# Side-chain swaps in a nanobody against a bacterial DUF427 domain-containing protein

The target, a bacterial DUF427 domain-containing protein: MSDRPRKEPGPDHPITVTPTGQRVVVTVAGKVVADTNNALSLRESTYPAVQYVPLADVDRTLLERTGTRTYCPYKGEAGYYSIVVDDVTATDAIWEYAEPYDAVAQIKDHVAFYPDRVESIRIG

The starting nanobody, numbered sequentially along its chain: QLQLVESGGGLVQAGGSMRLSCAASGTITYYEIGWHRQAPGKQRELVAKIYGGVAIYDDSVKGRFTISRDNTKNTVYLQMNSLKVEDTAVYYCAAFRLPNYDYQYWGQGTQVTVSS

In silico complex, binder last:
């Protein structure tokens, strides 16, 4: 994409990032993929909160980086991982903004999960 | 990948009504679906969008247009009442994958022409 507009969050599209303040555990096929007390909750527009988990608290032996890239005008470019547990593959189940825009700089070095591509995301 | 096909456009007189449909090739549960329009010489603009039971409208169409969705048919509708000449545009259906707002799919568009 040669023209990638950048937008700033505001009253029409608010984004906040705050500590979740509770334990977050992500499972796939009976295995714990992530377990952290340091998650961030990103709230964007009217959408449900998204848990951003420090990559250091993810079991990277279960992750395979993929070639998938997407772009958000507010957050920047996202890269992806699949989660592989035994014979189960959750394709592109994890996204990461490696160089997030300043408005969401706090999510650097964190990853997030599609709720419909993992077994569970437990908070508390 | 999700494919979107719009239908229902055409010619209508000002003050009239028209209903657009957007049929998706798969489940739309995890998508925000919207109608956008582009008049000649103008940039594409949001008309209405819906996620779950919550709909949001551009001020120019509030009270005249209604967006709705039927998840069992993977279809989204735009009911357009009290049409004005200014509503003339190509109308596009769009689906944006949540919660990352990243995967974006667009239909090919349907022409709506409102004559005076």
């Amino acid at each position: 994409m040669s023209d990638r507009p950048r937008k700033e969050p505001g009253p029409d599209h608010p984004i906040t990032v705050t500590p979740t303040g509770q334990r977050v555990v992500v499972t796939v096929a009976g295995k714990v993929v992530a377990d952290t007390n340091n998650a961030l909750s990103l709230r964007e527009s009217t959408y449900p909160a998204v848990q951003y988990v420090p990559l250091a608290d993810v079991d990277r032996t279960l992750l395979e980086r993929t070639g998938t890239r997407t772009y958000c005008p507010y957050k920047g470019e996202a890269g992806y991982y699949s989660i592989v547990v035994d014979d189960v593959t959750a394709t592109d189940a994890i996204w990461e903004y490696a160089e997030p825009y300043d408005a969401v700089a706090q999510i650097k070095d964190h990853v997030a999960f599609y709720p419909d591509r993992v077994e569970s995301i437990r908070i508390g | 990948q999700l494919q979107l096909v719009e239908s229902g456009g055409g010619l209508v007189q000002a003050g009239g009504s028209m209903r657009l449909s957007c049929a998706a090739s798969g489940t739309i549960t995890y998508y925000e679906i919207g109608w956008h329009r582009q008049a000649p010489g103008k940039q594409r603009e949001l008309v209405a969008k819906i996620y779950g039971g919550v709909a949001i409208y551009d001020d120019s169409v509030k009270g005249r247009f209604t967006i709705s969705r039927d998840n069992t048919k993977n279809t989204v509708y735009l009911q357009m009442n009290s049409l004005k000449v200014e509503d003339t545009a190509v109308y596009y259906c769009a689906a944006f994958r949540l919660p990352n707002y990243d995967y974006q799919y667009w239909g090919q568009g349907t022409q709506v022409t409102v004559s005076s």

All structures and outcomes here come from computed predictions of the interface, and no affinity has been measured.

## Mutant 1: R97N

R97N in the binder's CDR3, when compared with the parent (the best design so far, here the starting one), produces looser predicted binding. The swap trades a long, positive side chain for a short, neutral amide. Neither design is placed reliably on the target, so contacts cannot explain the drop. Arg97 stays.

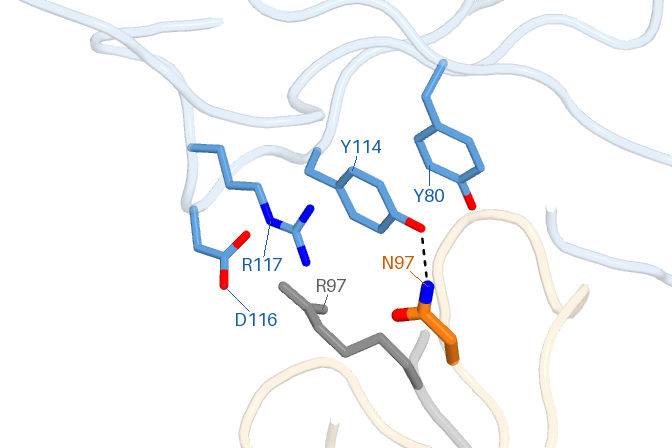
R97N with target Tyr80, Tyr114, Asp116 and Arg117, with the old side chain in gray, the new one in orange and target residues in blue. Here and below, any dashes link polar atoms that lie close in one sampled model; the discussion ignores those that don't recur across predictions.

## Mutant 2: Y101D

Y101D vs. the parent: predicted to be equivalent. An aromatic ring in CDR3 becomes a small carboxylate, but the binding geometry is uncertain with either, so this says little about what the position needs. The parent keeps Tyr101.

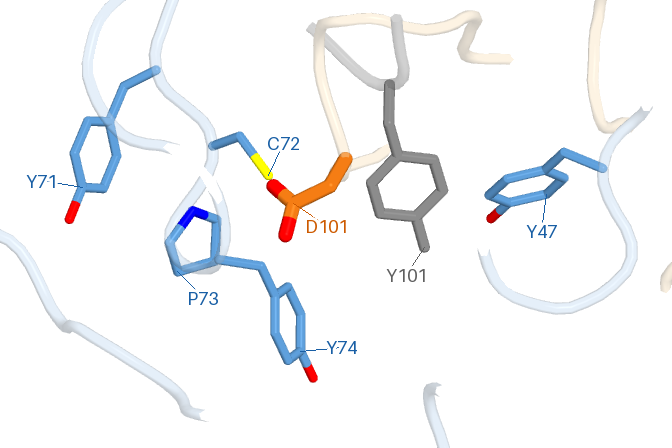
Y101D with target Tyr47, Tyr71, Cys72, Pro73 and Tyr74.

## Mutant 3: Y30P

Under Y30P, modelled binding to the target is worse. Proline removes an aromatic surface from CDR1 and restricts its backbone. Either could matter, and there is no trustworthy complex to distinguish them. The binder keeps Tyr30.

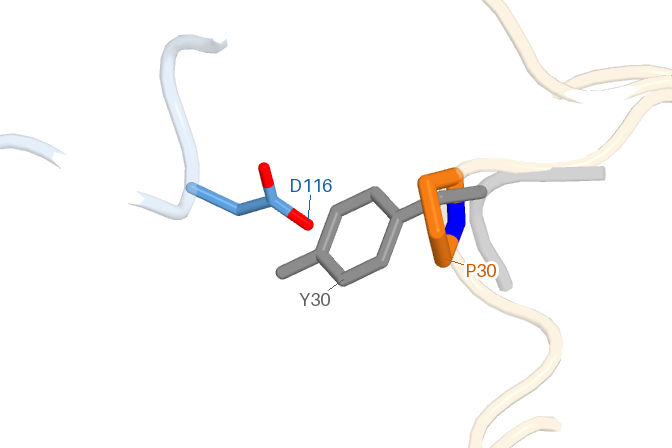
Y30P with target Asp116.

## Mutant 4: R97L and P99S

R97L with P99S likely makes the nanobody, relative to the parent, a looser binder in the predictions. CDR3 loses a positive charge and a rigid ring at once. With the docking still unresolved, neither swap can be singled out, and both are dropped.

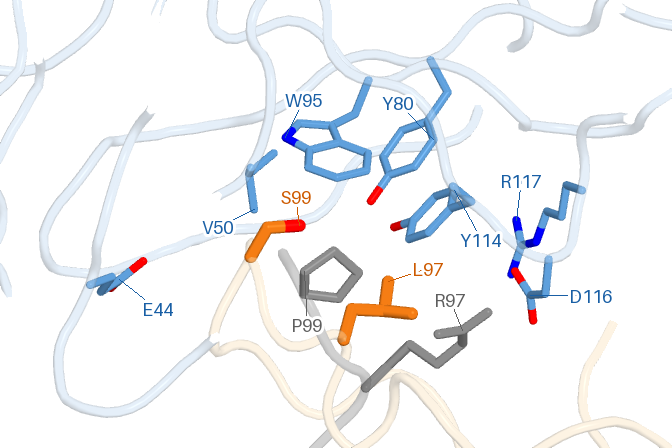
R97L and P99S with target Glu44, Val50, Tyr80, Trp95, Tyr114, Asp116 and Arg117.

## Mutant 5: I56K and Y101M

I56K and Y101M together produce tighter predicted binding than the parent, and the complex now takes a well-defined arrangement. In CDR3, binder Met101 rests against target His13, Tyr47, Cys72 and Pro73, and its backbone hydrogen-bonds to that of target Tyr71. In CDR2, binder Lys56 only grazes target Asp12 and Ser45.

A flexible, nonpolar methionine may fit among these residues more easily than a rigid tyrosine ring. That makes it the more tempting explanation, but the swaps are not tested separately and there are no dependable earlier contacts for comparison. Both go into the new parent.

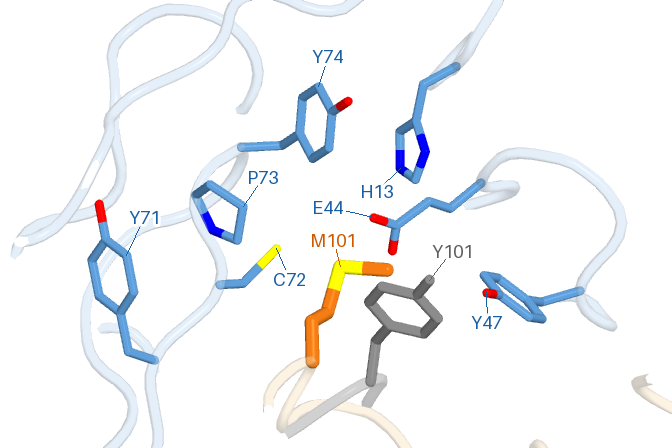
Y101M with target His13, Glu44, Tyr47, Tyr71, Cys72, Pro73 and Tyr74.

## Mutant 6: R97K

R97K vs. the parent: weaker, as computed. Binder Arg97 lies against target Tyr114 and forms a salt bridge with target Asp116, despite the nearby positive charge of target Arg117. With lysine, the binder can no longer be placed with confidence.

Since lysine keeps the charge, charge alone seems insufficient. Arginine's flat guanidinium group may be better at meeting a ring and a carboxylate together. Arg97 stays.

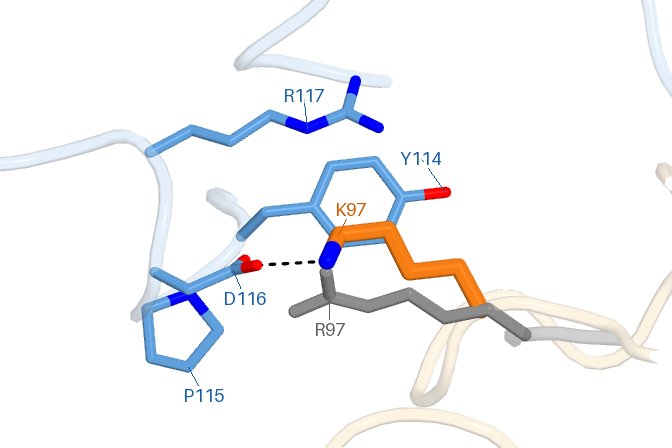
R97K with target Tyr114, Pro115, Asp116 and Arg117.

## Mutant 7: P99S

Under P99S, binding is expected to be worse. Binder Pro99, in CDR3, nestles among target Trp95, Tyr97 and Tyr114, whereas the serine mutant has no reliable docking. Proline's ring suits aromatic faces and also stiffens a loop, and a small, polar serine probably does neither job well. Pro99 is retained.

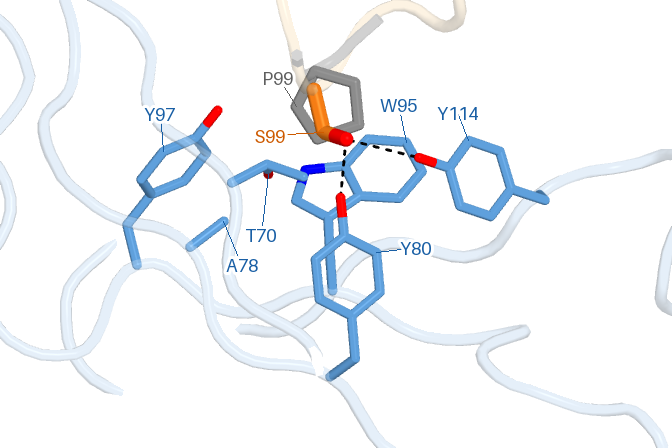
P99S with target Thr70, Ala78, Tyr80, Trp95, Tyr97 and Tyr114.

## Mutant 8: Y51F

Y51F is predicted to make the binder neither tighter nor looser than the parent. Either ring at this CDR2 position leans on target Tyr47 and Pro48, suggesting that the hydroxyl adds little. The backbone hydrogen bond between binder Met101 and target Tyr71 disappears without evident cost. The parent keeps Tyr51.

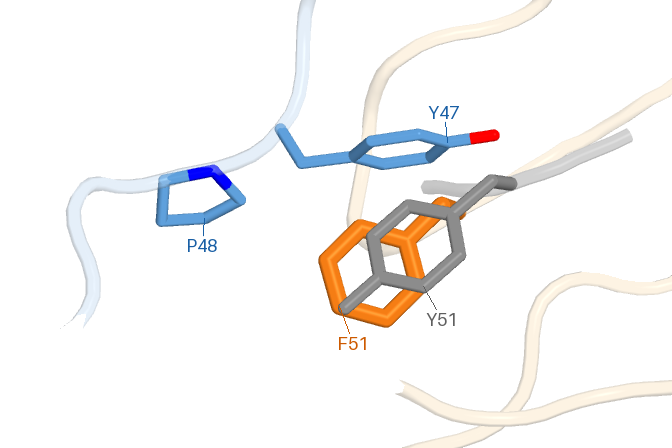
Y51F with target Tyr47 and Pro48.

## Mutant 9: V54A

V54A in the binder, when compared with the parent, produces equivalent modelled binding. Valine and alanine both reach target Thr46 from CDR2, so valine's extra bulk appears to contribute little. The swap is not carried forward.

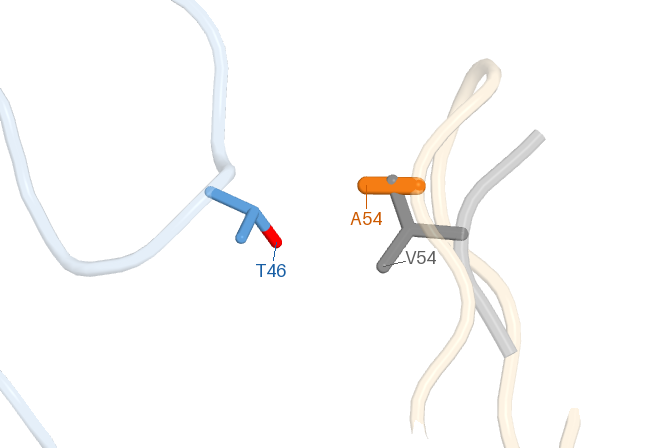
V54A with target Thr46.

## Mutant 10: N100V

N100V vs. the parent: predicted to be much stronger. Both the old and new CDR3 side chains sit against target Thr70, and the contacts change elsewhere. Binder Phe96 now meets target Tyr47, binder Leu98 reaches target Glu44, and the backbone of binder Pro99 hydrogen-bonds to target Lys75. In exchange, binder Val54 leaves target Thr46, and the backbone hydrogen bonds from binder Leu98 to target Tyr114 and from binder Met101 to target Tyr71 are lost.

Valine branches close to the backbone and permits fewer conformations than asparagine, so it may settle the loop into a better-fitting shape. Its nonpolar surface may also suit the threonine's methyl group. This mutant becomes the parent.

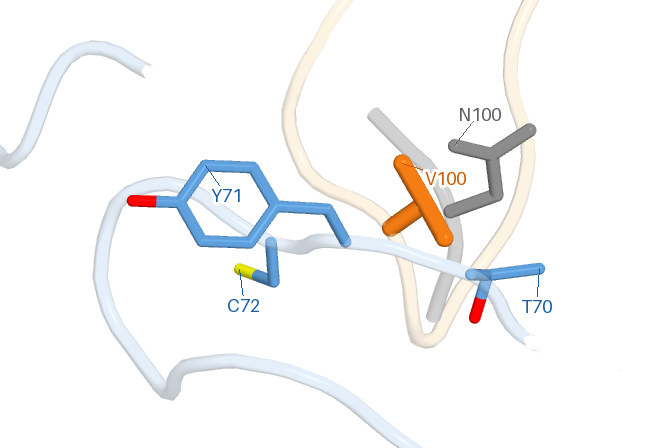
N100V with target Thr70, Tyr71 and Cys72.

## Mutant 11: R97Q and M101T

Under R97Q and M101T, computed binding is worse. Binder Gln97 still touches target Tyr114, but offers target Asp116 a neutral hydrogen bond in place of the salt bridge. Binder Met101 contacts target His13, Glu44, Tyr47, Cys72 and Tyr74 in the parent, while Thr101 here just brushes Glu44 and Tyr47.

Binder Leu98 also loses target Glu44, and binder Pro99 loses its bond to target Lys75. This mutant alone cannot apportion the loss between the swaps, and the parent is unchanged.

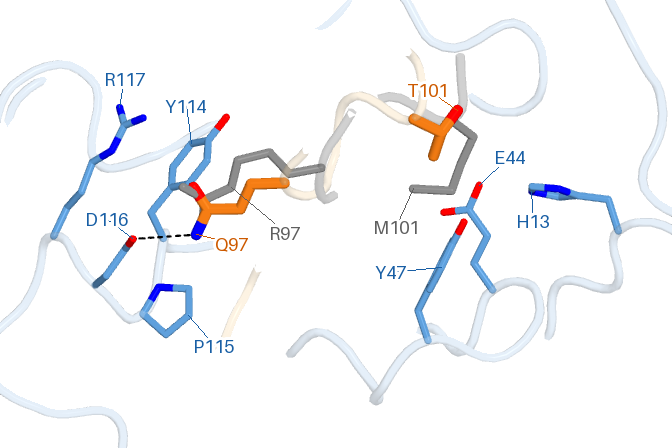
R97Q and M101T with target His13, Glu44, Tyr47, Tyr114, Pro115, Asp116 and Arg117.

## Mutant 12: R97I and P99E

R97I with P99E is expected to make a far looser binder than the parent. The pair removes both the arginine that bridges to target Asp116 and the proline lodged among the target's aromatic rings, and no dependable complex remains. Either loss could be responsible, and neither swap is kept.

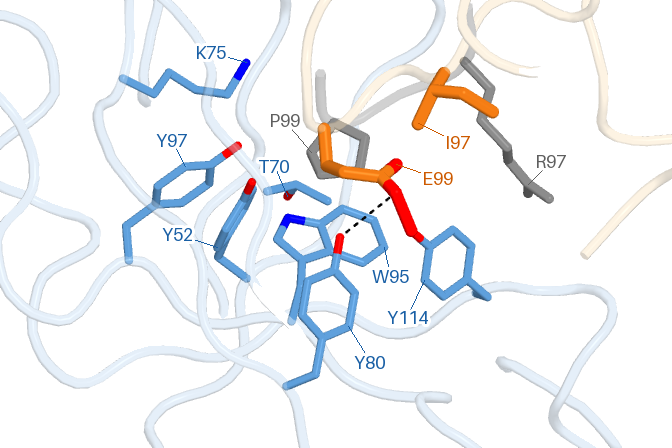
R97I and P99E with target Tyr52, Thr70, Lys75, Tyr80, Trp95, Tyr97 and Tyr114.

## Mutant 13: E32Y

E32Y in the binder's CDR1 produces much looser predicted binding than the parent. Binder Glu32 hydrogen-bonds to target Tyr47, while tyrosine lies against that ring and bonds to target Thr46 instead. CDR3 shifts too: binder Leu98 leaves target Glu44, and the backbones of binder Leu98 and Pro99 gain hydrogen bonds to target Tyr114 and Tyr97, respectively.

These contacts do not readily explain so large a drop. The glutamate's hydrogen bond may be especially valuable, or the bulky ring may disturb the fit. Glu32 stays.

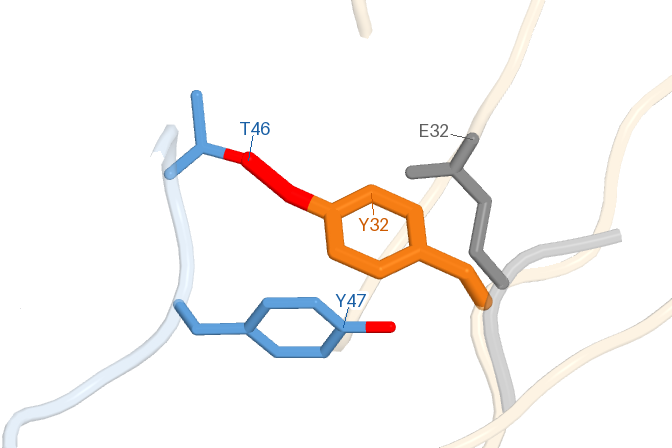
E32Y with target Thr46 and Tyr47.

## Mutant 14: L98P and V100N

L98P plus V100N vs. the parent: far weaker in the predictions. Binder Leu98 contacts target Glu44 and Tyr47 in the parent, and binder Val100 contacts target Thr70, but the mutant's placement is uncertain. V100N undoes the large gain of mutant 10, which could be explanation enough. Proline may distort the loop as well, though its share is unknown. Both swaps are dropped.

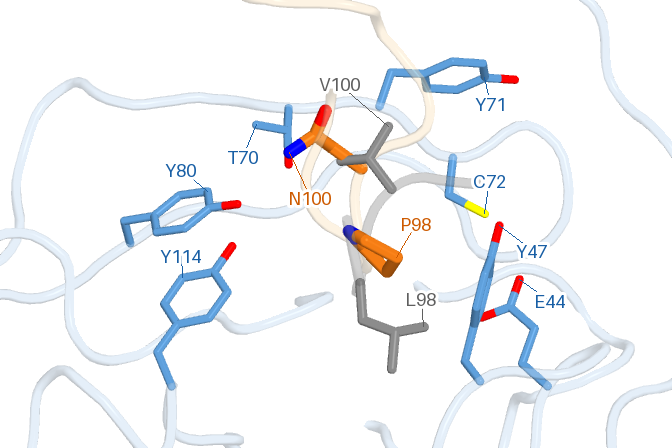
L98P and V100N with target Glu44, Tyr47, Thr70, Tyr71, Cys72, Tyr80 and Tyr114.

## Mutant 15: P99E

Under P99E alone, modelled binding is far worse. The parent's Pro99 sits among target Trp95, Tyr97 and Tyr114 with its backbone bonded to target Lys75, while glutamate leaves the docking unresolved. Burying a charge among these rings is probably costly, as is freeing the backbone. A drop like that of mutant 12 therefore does not require R97I. Pro99 stays.

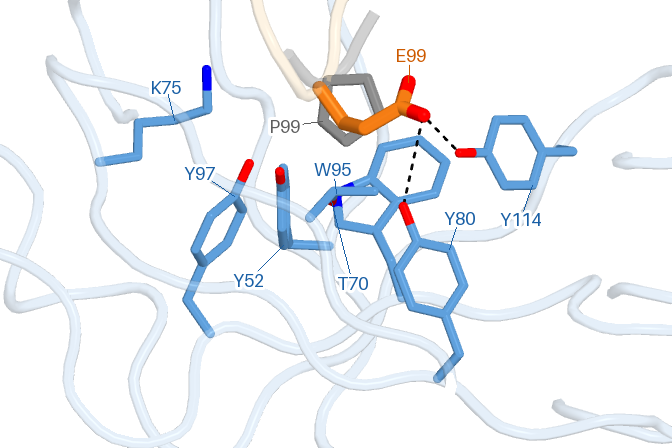
P99E with target Tyr52, Thr70, Lys75, Tyr80, Trp95, Tyr97 and Tyr114.

## Mutant 16: L98D and M101L

L98D with M101L is predicted to make a much looser binder than the parent. Binder Asp98 touches target Trp95 and makes a backbone hydrogen bond to target Tyr114, but it gives up leucine's packing and brings a negative charge near target Glu44. Of methionine's partners, binder Leu101 retains only target Glu44 and Tyr47. The backbone bond of binder Pro99 moves from target Lys75 to target Tyr97.

Repulsion between the carboxylates is a plausible cause, although neither swap is isolated. The parent stands.

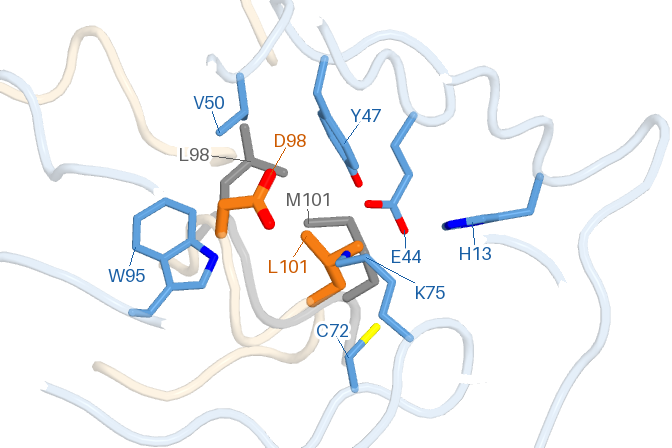
L98D and M101L with target His13, Glu44, Tyr47, Val50, Cys72, Lys75 and Trp95.

## Mutant 17: V100I

V100I in the binder, when compared with the parent, produces looser computed binding. Isoleucine keeps the contact with target Thr70, while binder Glu32 gains packing against target Tyr47 and binder Leu98 loses target Glu44. Isoleucine is branched and nonpolar like valine, so size is the likely issue, with the extra carbon perhaps nudging the loop. Val100 is retained.

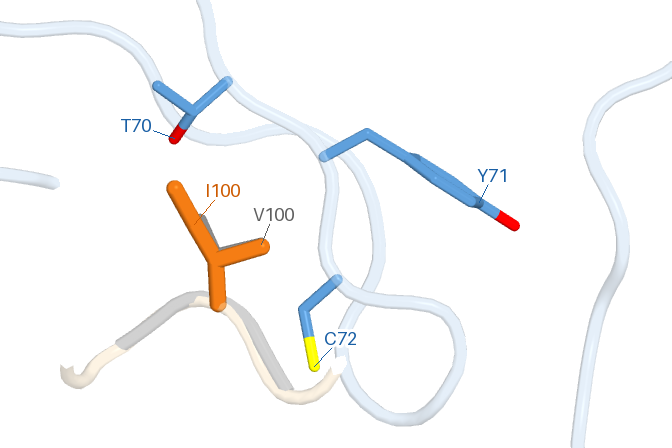
V100I with target Thr70, Tyr71 and Cys72.

## Mutant 18: M101T

M101T vs. the parent: predicted to be stronger. Binder Thr101 gives up methionine's contacts with target His13, Cys72 and Tyr74, but stays against target Glu44 and Tyr47 and adds a hydrogen bond to Glu44. Next door, binder Asp102 gains a salt bridge with target Lys7. Binder Glu32 also settles against target Tyr47, while binder Leu98 leaves target Glu44.

The new polar pairings seem to outweigh the lost nonpolar contact. Mutant 11 differs from this one only by R97Q, which points to glutamine as the problem there. M101T joins the parent.

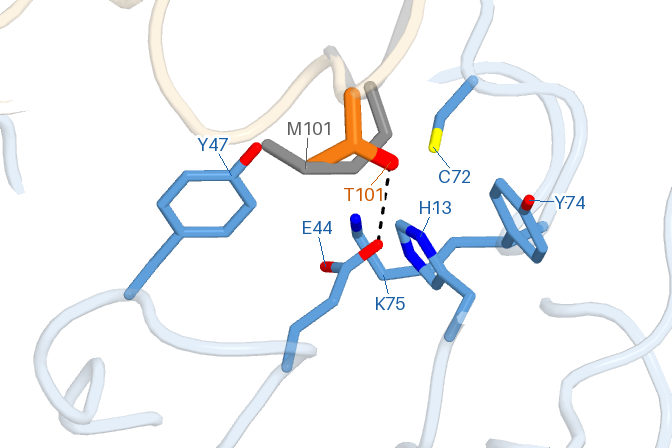
M101T with target His13, Glu44, Tyr47, Cys72, Tyr74 and Lys75.

## Mutant 19: D102P

Under D102P, expected binding is far worse. Binder Asp102, in CDR3, pairs with target Lys7 and rests on target Pro73, whereas the proline mutant cannot be docked with confidence. Proline removes the charge and constrains the backbone, and either could contribute. Asp102 stays.

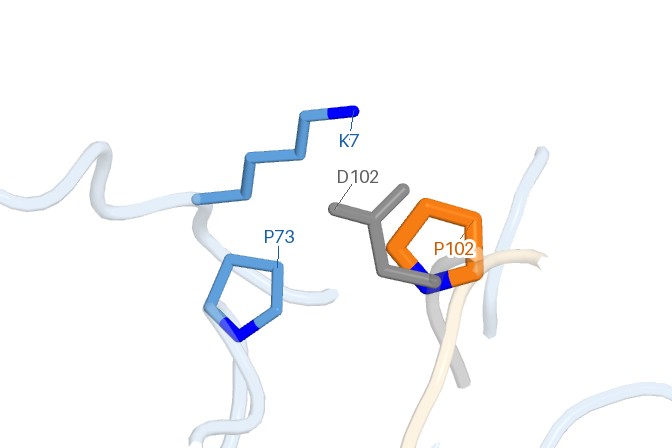
D102P with target Lys7 and Pro73.

## The best design and what the target favors

Mutant 18 is the best design overall. It carries I56K, N100V and Y101T relative to the start, has a confidently modelled interface, and is predicted to bind far better than the starting nanobody.

Its sequence: QLQLVESGGGLVQAGGSMRLSCAASGTITYYEIGWHRQAPGKQRELVAKIYGGVAKYDDSVKGRFTISRDNTKNTVYLQMNSLKVEDTAVYYCAAFRLPVTDYQYWGQGTQVTVSS

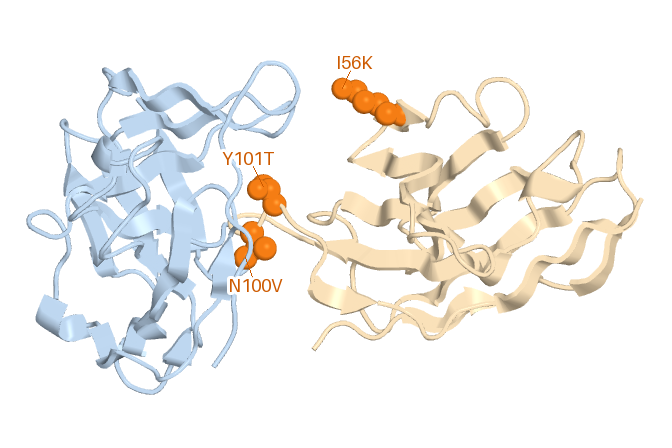
The whole final complex, with the target in pale blue, the binder in pale orange and the side chains that differ from the start as orange spheres.

The predictions favor an interface carried mainly by CDR3. They want arginine at binder position 97, against target Tyr114 and Asp116, and proline at 99, among target Trp95, Tyr97 and Tyr114. Position 100 does best with a compact, branched valine, which meets target Thr70 in earlier models and target Tyr71 in the final one. Threonine at 101 supplies a hydrogen bond to target Glu44, and aspartate at 102 a countercharge for target Lys7.

Target Tyr47 is the other focus, surrounded by binder Glu32, Tyr51, Phe96, Leu98 and Thr101. Here the predictions favor glutamate over tyrosine at 32, accept either tyrosine or phenylalanine at 51, and tentatively prefer a nonpolar leucine at 98. Elsewhere, binder Tyr30 covers target Pro115 and Asp116, position 54 tolerates alanine in the one background tested, and the value of binder Lys56 is unresolved.

They disfavor replacing binder Arg97 or Pro99, putting proline at 30 or 102, and probably placing an acid near target Glu44. Even conservative swaps such as R97K and V100I reduce predicted binding, so this loop appears to need a close match in shape as well as in charge and polarity.